# Fitting a nanobody to a helical repeat surface

A binder that covers a mixed protein surface must bury its hydrocarbon without leaving its polar groups unpartnered. Here that surface belonged to a Streptomyces tetratricopeptide repeat protein, at a largely helical site where leucines and tyrosines lay among histidines, serine, asparagine and aspartate. The binder was a nanobody (VHH), numbered sequentially along its chain.

Target sequence: MRAKAGDATGALTAYAGLLPHVLRLGGPDHHLTLSIRYNLAYWQGETGDAAGAVTAYAELLPDMLRVLGPDHPDTLTTRHDLAYWQGKARDR

Starting nanobody: QVKLQESGGGLVQPGGSLRLSCASSVPVSSIDLLGWYRQAPGKQRELVAGIDSEGNTIYADSVKGRFTISRDDAKNTVFLQMNSLTTEDTAVYYCNALGEWNLRLHLYWGQGTQVTVSS

In silico complex, binder last:
Amino acid sequence: MRAKAGDATGALTAYAGLLPHVLRLGGPDHHLTLSIRYNLAYWQGETGDAAGAVTAYAELLPDMLRVLGPDHPDTLTTRHDLAYWQGKARDR
Amino acid sequence: QVKLQESGGGLVQPGGSLRLSCASSVPVSSIDLLGWYRQAPGKQRELVAGIDSEGNTIYADSVKGRFTISRDDAKNTVFLQMNSLTTEDTAVYYCNALGEWNLRLHLYWGQGTQVTVSS
């Protein structure tokens, strides 16, 4: 069983702590680096920081475009989530 | 759902050694990053060591040269060899699995095993 509130807080802490290590392991273009940055943005949004999520996705998307290309499923997902949170930030 | 079960914790004197084990309910070869975290009383959980699917390892600075993470794919088990222990290593140690599905990462945690370093 997975505790929802503990999972969100634990996920943000774990990913933030893990990112420097994965950057040293594989660099800024490594798939785990990109995935960690995506999931930090995801959990920022899910914990109520829509503006922070927008900023994080907007910074990530150019790197996804450069590394994976415009048609890669991960690039498309990132673009979709950016638009979603941009909408949420405006609706406040 | 990935289930993780730790074992091997206990009481040990400073300078001693322990080996932690973590059994996984799924093939460890299918997990993007396996790791050990620890949490001392009143502190946040922190990364200790990690090992990816290709065998590359990462370590917290505080444990480099003293701890070794390894895995045994045939046994679906990840290990943490802890040498030259000090009282600062006293904590609950958690096994962790990081999996990726469609860009989304999922963290799975064991229940933890206590390590106590004391004279």

All structures and binding outcomes here are computer predictions, not measurements. Each variant was built on and compared with the template, the best design up to that point. Mutations always refer to the binder.

## L33→F, I58→F, Y59→V and R104→P

In CDR1, L33 rested on target L18. In CDR2, I58 lay against target H21 and L25, while Y59 grazed H21 and R24. R104 in CDR3 met target Y42. With these mutations installed, the nanobody was predicted to be an inferior binder. It had no reliable docked position, so neither the larger rings nor the backbone constraint of proline could be singled out.

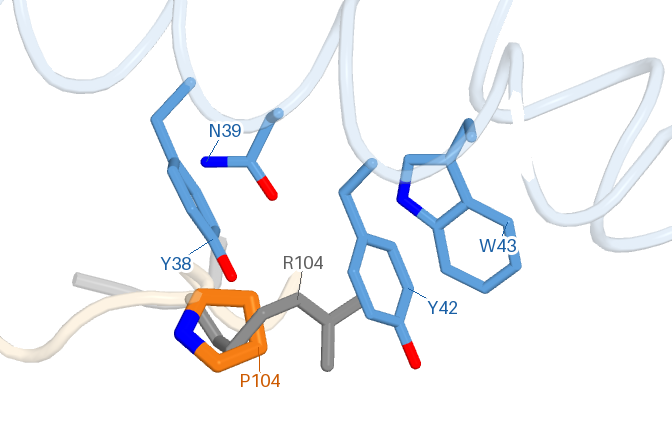
R104→P near target Y38, N39, Y42 and W43, with the old side chain gray, the new one orange and target residues blue. Each close-up shows one of several predicted models, with close polar atoms joined by dashes; only those that persist from model to model count as bonds in the text.

## N56→S and L107→D

N56 in CDR2 touched target L25, and L107 in CDR3 lay against target Y15. The pair produced tighter predicted binding and became the template. S56 kept the L25 contact, and D107 formed a hydrogen bond to Y15, although binder L105 lost its backbone bond to that tyrosine. A carboxylate can accept a hydrogen bond from a tyrosine hydroxyl, which may explain the gain.

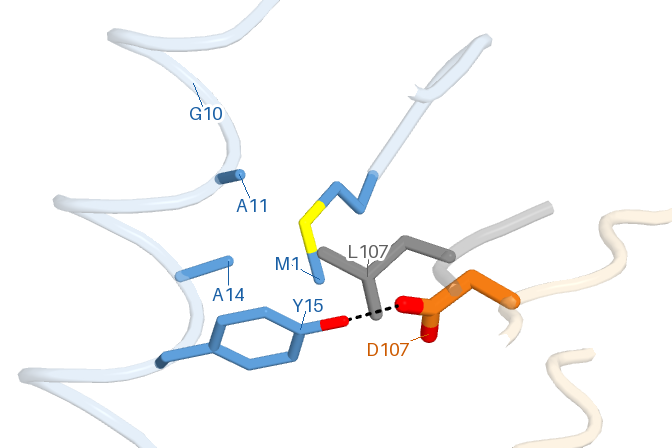
L107→D beside target M1, A14 and Y15.

## D52→L, L98→I, E100→L and L105→I

D52 in CDR2 touched target L25. In CDR3, L98 skimmed target Y15 and L18, and E100 hydrogen-bonded to H31 and S35 near the like-charged D74. L105 nestled among target Y15, S35, I36 and N39, its backbone bonded to N39.

Predicted affinity fell below the template's. L52 and I105 kept their predecessors' packing, I98 reached target L18, and L100 covered target H31, L32 and S35. However, the hydrogen bonds from positions 100, 105 and 107 disappeared, and the added packing perhaps failed to repay their combined loss.

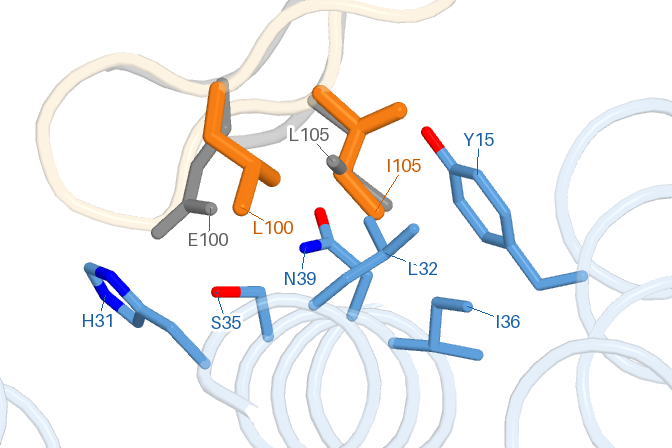
L105→I and E100→L among target Y15, H31, L32, S35, I36 and N39.

## I58→V and L105→E

I58 covered target H21 and L25, and L105 sat between target Y15 and I36. The computed effect on target engagement was a steep reduction, and no dependable complex emerged. Burying a charge in the leucine's partly hydrophobic site was a likely cost, although the shorter valine may have contributed.

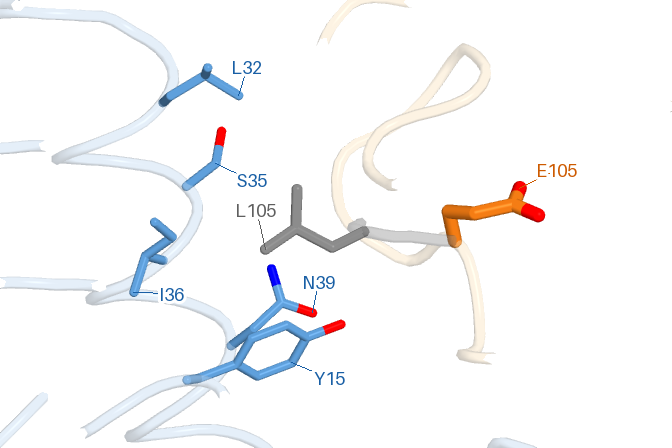
L105→E, laid onto the template's pose, near target Y15, L32, S35, I36 and N39.

## E100→I and L105→I

E100 bonded to target H31 and S35, while L105 contacted Y15, S35, I36 and N39. Versus the template, this variant was predicted to be an equally good binder, and it was not adopted. I100 lay against target H31, L32 and S35. I105 kept the backbone bond to N39, and binder R104 gained a hydrogen bond to target Y42. Packing and relief of the repulsion from target D74 may have offset the glutamate's lost bonds.

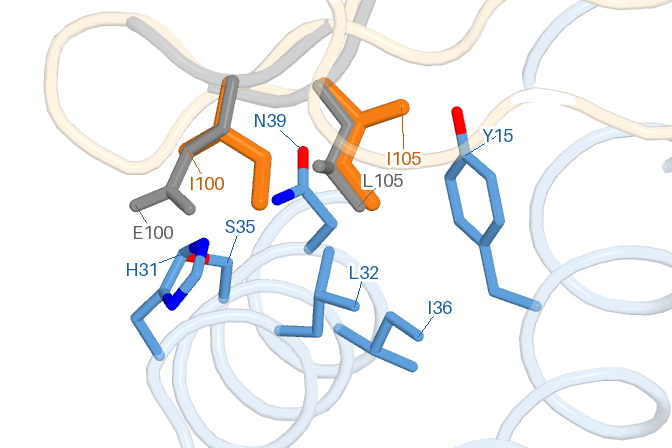
L105→I and E100→I among target Y15, H31, L32, S35, I36 and N39.

## S56→N and Y59→F

S56 touched target L25, and Y59 only brushed target H21. The mutations were predicted to leave binding essentially unchanged, so the template stayed. Both new residues made the same contacts as the old. Since restoring asparagine had no evident cost, L107→D probably supplied the earlier gain.

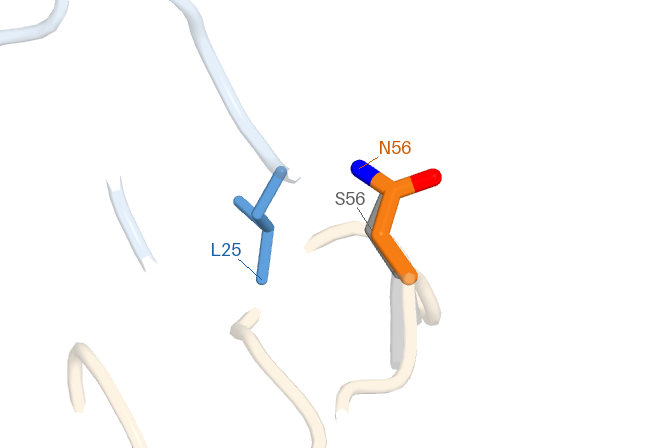
S56→N beside target L25.

## L103→F and L105→Q

L103 in CDR3 fitted against target Y38, M64, D74 and T77, and L105 against Y15 and I36. Both bonded to target N39 through their backbones. With the two leucines replaced, the model indicated a far inferior binder, which it could not place with confidence. Phenylalanine may have crowded the first site, or glutamine may have been too polar for the second.

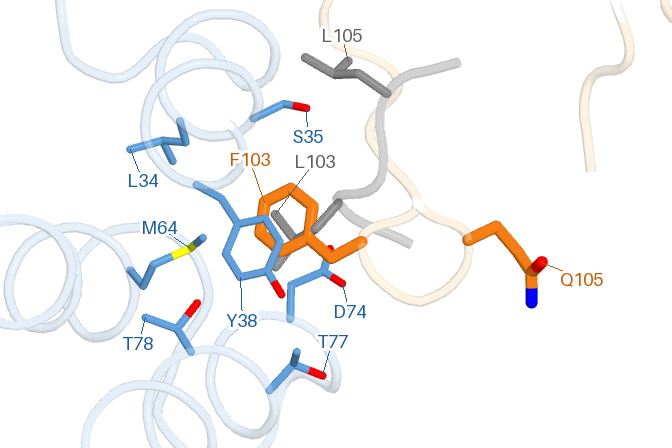
L103→F and L105→Q, with target S35, Y38, M64, D74 and T77.

## I58→F and L105→H

I58 lay on target H21 and L25, while L105 occupied the site around Y15 and I36. These mutations produced much weaker predicted binding, and the nanobody shifted on the target. F58 added a contact with target L18, but H105 left the leucine's site and merely grazed W43. Binder E100 lost target S35, and binder L103 lost M64. New contacts elsewhere apparently could not compensate for unseating CDR3.

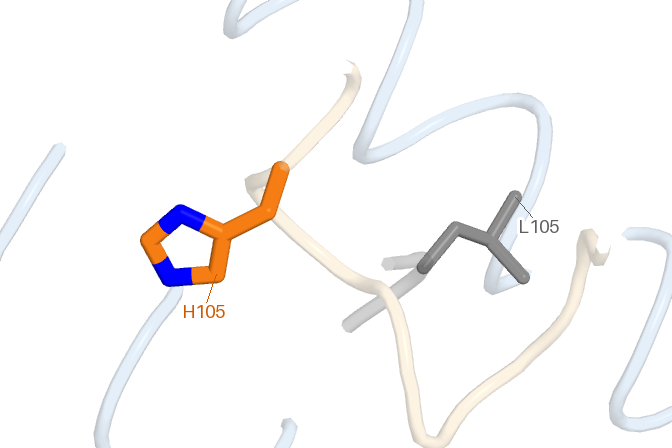
L105→H, with the old binder laid onto the new pose and no target residue near enough to draw.

## T57→M, L103→F, R104→Y and D107→N

T57 in CDR2 had no consistent partner. L103 sat against target Y38, M64, D74 and T77, R104 lay near the like-charged target K4, and D107 bonded to target Y15. Predicted affinity dropped sharply, and the binding position became uncertain. This second setback involving F103 suggested a size limit there, although the mutation was never tested alone.

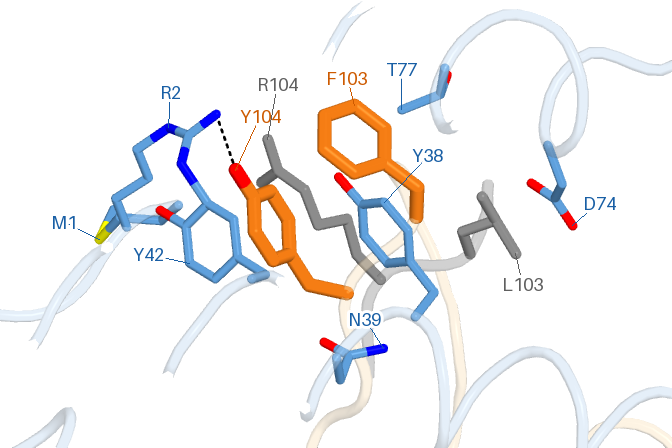
L103→F and R104→Y, with target M1, R2, Y38, N39, Y42, D74 and T77.

## D32→W and L33→I

In CDR1, D32 touched target H31 and L32, and L33 rested on target L18. Computed engagement was greatly reduced, with no trustworthy pose. The bulky tryptophan may not have fitted where aspartate had, and isoleucine's branch near the backbone could also have disturbed the loop.

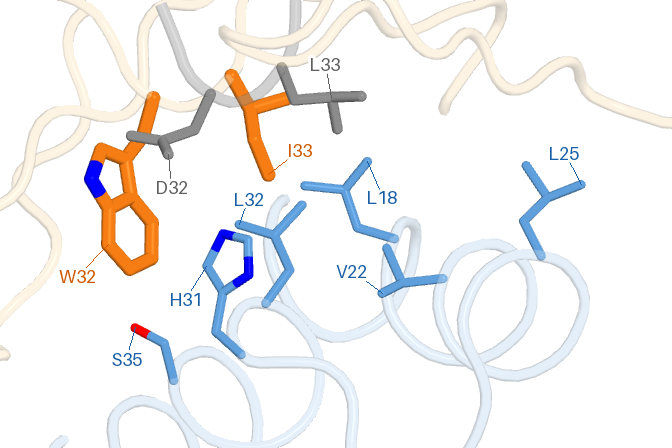
L33→I and D32→W near target L18, L25, H31 and L32.

## D32→L and L98→R

D32 lay against target H31 and L32, whereas L98 only skirted target Y15 and L18. Versus the template, this variant was predicted to be much the weaker binder, and its placement was unresolved. Arginine would bring a long, charged side chain toward a hydrophobic patch, while leucine would remove a polar neighbor of target H31. Either could have been responsible.

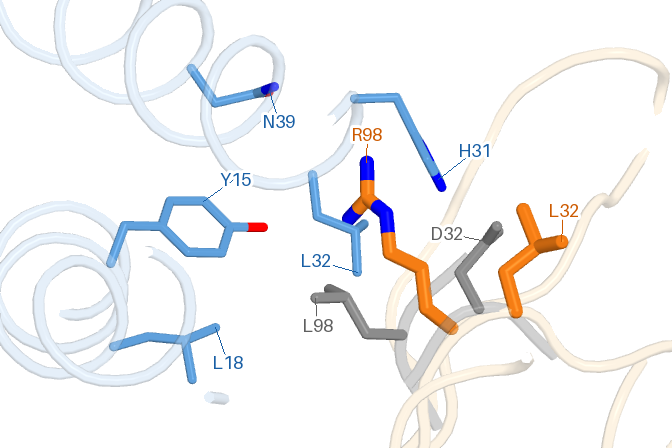
D32→L and L98→R, laid onto the template's pose, near target Y15, L18, H31 and L32.

## I58→T and E100→D

I58 covered target H21 and L25, and E100 bonded to H31 and S35 close to D74. The mutations were predicted to make a better binder, which became the template. T58 kept its packing and added a hydrogen bond to the backbone of target H21. D100 bonded to S35 without the close approach to D74. Binder D32 gained a bond to target H31, while binder D107 lost its bond to Y15. The shorter acid plausibly eased repulsion, though threonine's hydroxyl may have mattered as much.

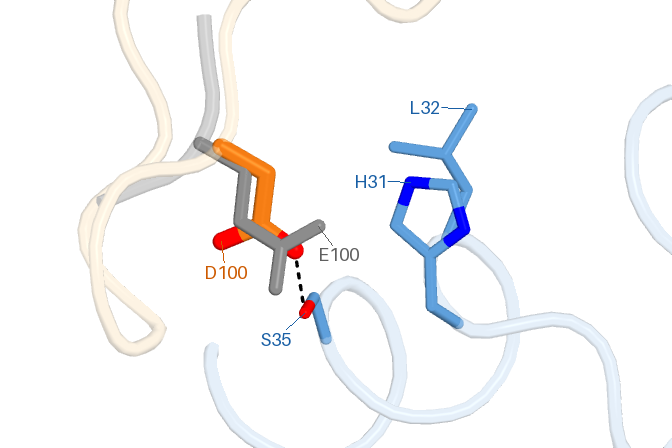
E100→D beside target H31, L32 and S35.

## D52→L, L98→V, N102→H and L105→I

D52 touched target L25 and bonded to H30. In CDR3, L98 brushed target L18 and L32, N102 grazed D74, and L105 contacted Y15, S35, I36 and N39. With these mutations installed, the nanobody was a superior binder in the model, and all were carried forward.

Binder V98, I105 and L33 now converged on target L32, while H102 remained peripheral. L52 covered target L25 and H30, and binder E54 took over the hydrogen bond to H30. Better burial of target L32 may explain the gain. L52 and I105 had also appeared in a variant with weaker predicted binding, so their value seemed to depend on context.

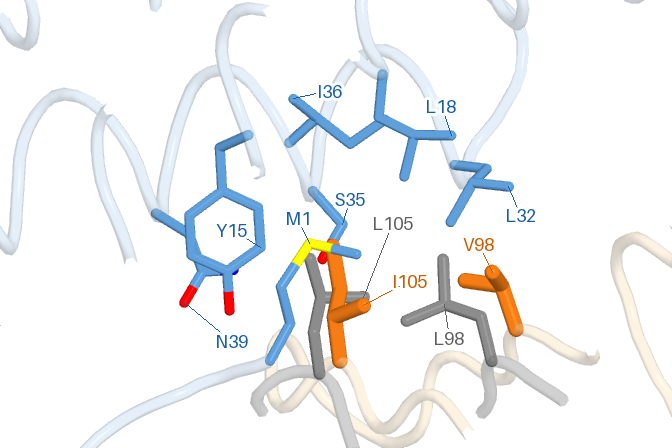
L105→I and L98→V among target Y15, L18, L32, S35 and I36.

## G99→F and H106→T

In CDR3, G99 had no regular target contact, and H106 just reached target M1. The pair produced tighter predicted binding and became the template. Neither new residue gained a partner, but binder D100 now bonded to target H31 and touched target L32. The effect was probably indirect, perhaps because replacing flexible glycine steadied the loop.

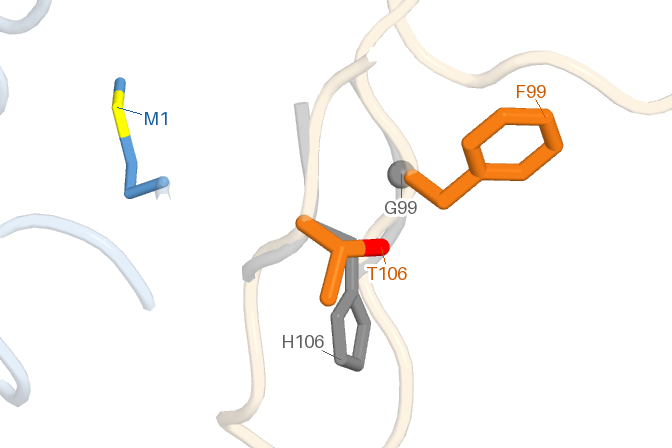
H106→T and G99→F, with target M1.

## D32→I, L52→I, E54→L and T58→I

D32 touched target H31. In CDR2, L52 covered target L25 and H30, E54 bonded to H30, and T58 rested on L25. Predicted affinity fell far below the template's.

I52 kept its partners, I58 spread across target H21, R24 and L25, and I32 met target H30 and L32. L54, however, could not hydrogen-bond to H30 and scarcely reached it. Binder D100 lost its packing on target H31, and binder D107 lost a bond to the backbone of target M1. Removing polar partners around the histidines probably outweighed the extra hydrophobic contact.

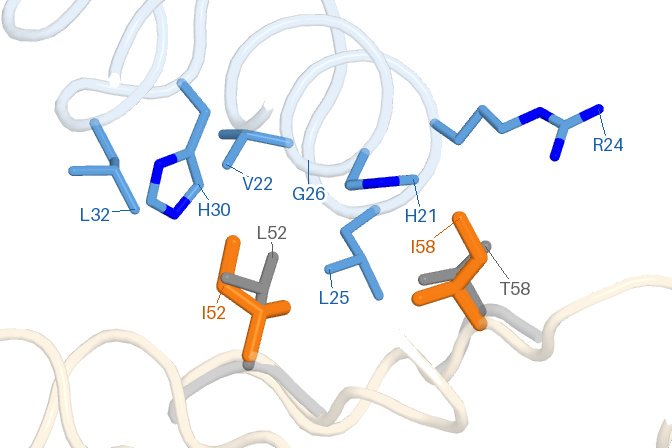
L52→I and T58→I near target H21, R24, L25 and H30.

## L33→I, H102→Y, T106→I and D107→F

L33 rested on target L32, while H102 and T106 lightly touched target D74 and M1, respectively. D107 lay against M1 and bonded to its backbone. The computed effect on engagement was a large reduction.

I33 and Y102 kept their predecessors' contacts, I106 had no stable partner, and F107 lay on target Y15 and L18. Binder S56 lost a bond to the backbone of target L25, binder L52 left target H30, and binder I105 left target L32. Trading the aspartate's bond for a bulky ring may have disturbed the wider interface, though the other mutations could share the blame.

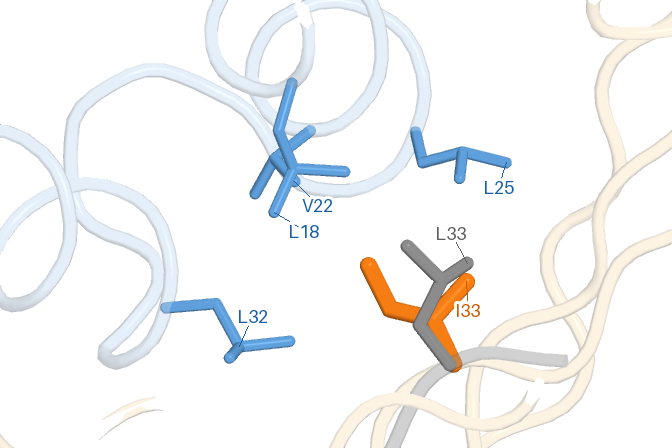
L33→I near target L18, V22, L25 and L32.

## The final template

The best design overall carried D52→L, N56→S, I58→T, L98→V, G99→F, E100→D, N102→H, L105→I, H106→T and L107→D. It was predicted to bind far better than the starting nanobody, with a confidently modelled interface.

Final sequence: QVKLQESGGGLVQPGGSLRLSCASSVPVSSIDLLGWYRQAPGKQRELVAGILSEGSTTYADSVKGRFTISRDDAKNTVFLQMNSLTTEDTAVYYCNAVFDWHLRITDYWGQGTQVTVSS

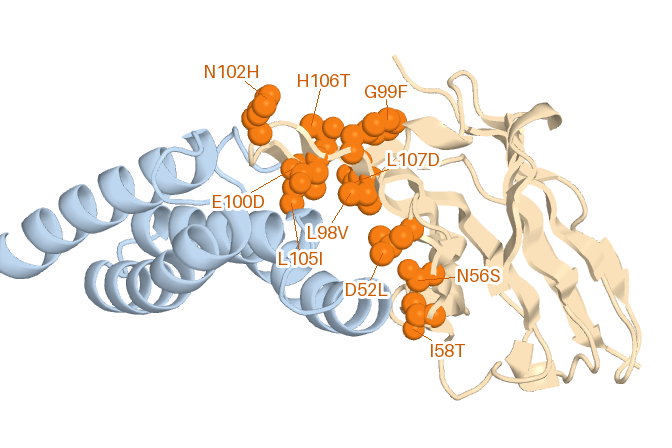
The final complex, with the target pale blue, the binder pale orange and side chains that differ from the start shown as orange spheres.

## What the predictions favor at this site

The predictions favor aliphatic side chains at the center of CDR3: leucine at 103 against target S35, Y38, D74 and T77, with its backbone bonded to N39, and isoleucine or leucine at 105 against target Y15 and I36. Binder L33 covers target L32, framework L47 meets target H21, and binder L52 and the small polar S56 and T58 surround target L25.

Around this packing, they favor acids with hydrogen-bond partners: binder D100 for target H31 and S35, E54 for H30, and D107 for the backbone of M1. Binder D32 is best kept beside target H31, and F99 with T106 seems to help indirectly.

The predictions disfavor polar or charged residues at 105, phenylalanine at 58 or 103, arginine at 98, replacement of L33, and hydrophobic substitutes for D32, E54 or D107. Because mutations always came in groups, these preferences remain inferences, best supported where they recurred, as at binder positions 32 and 105.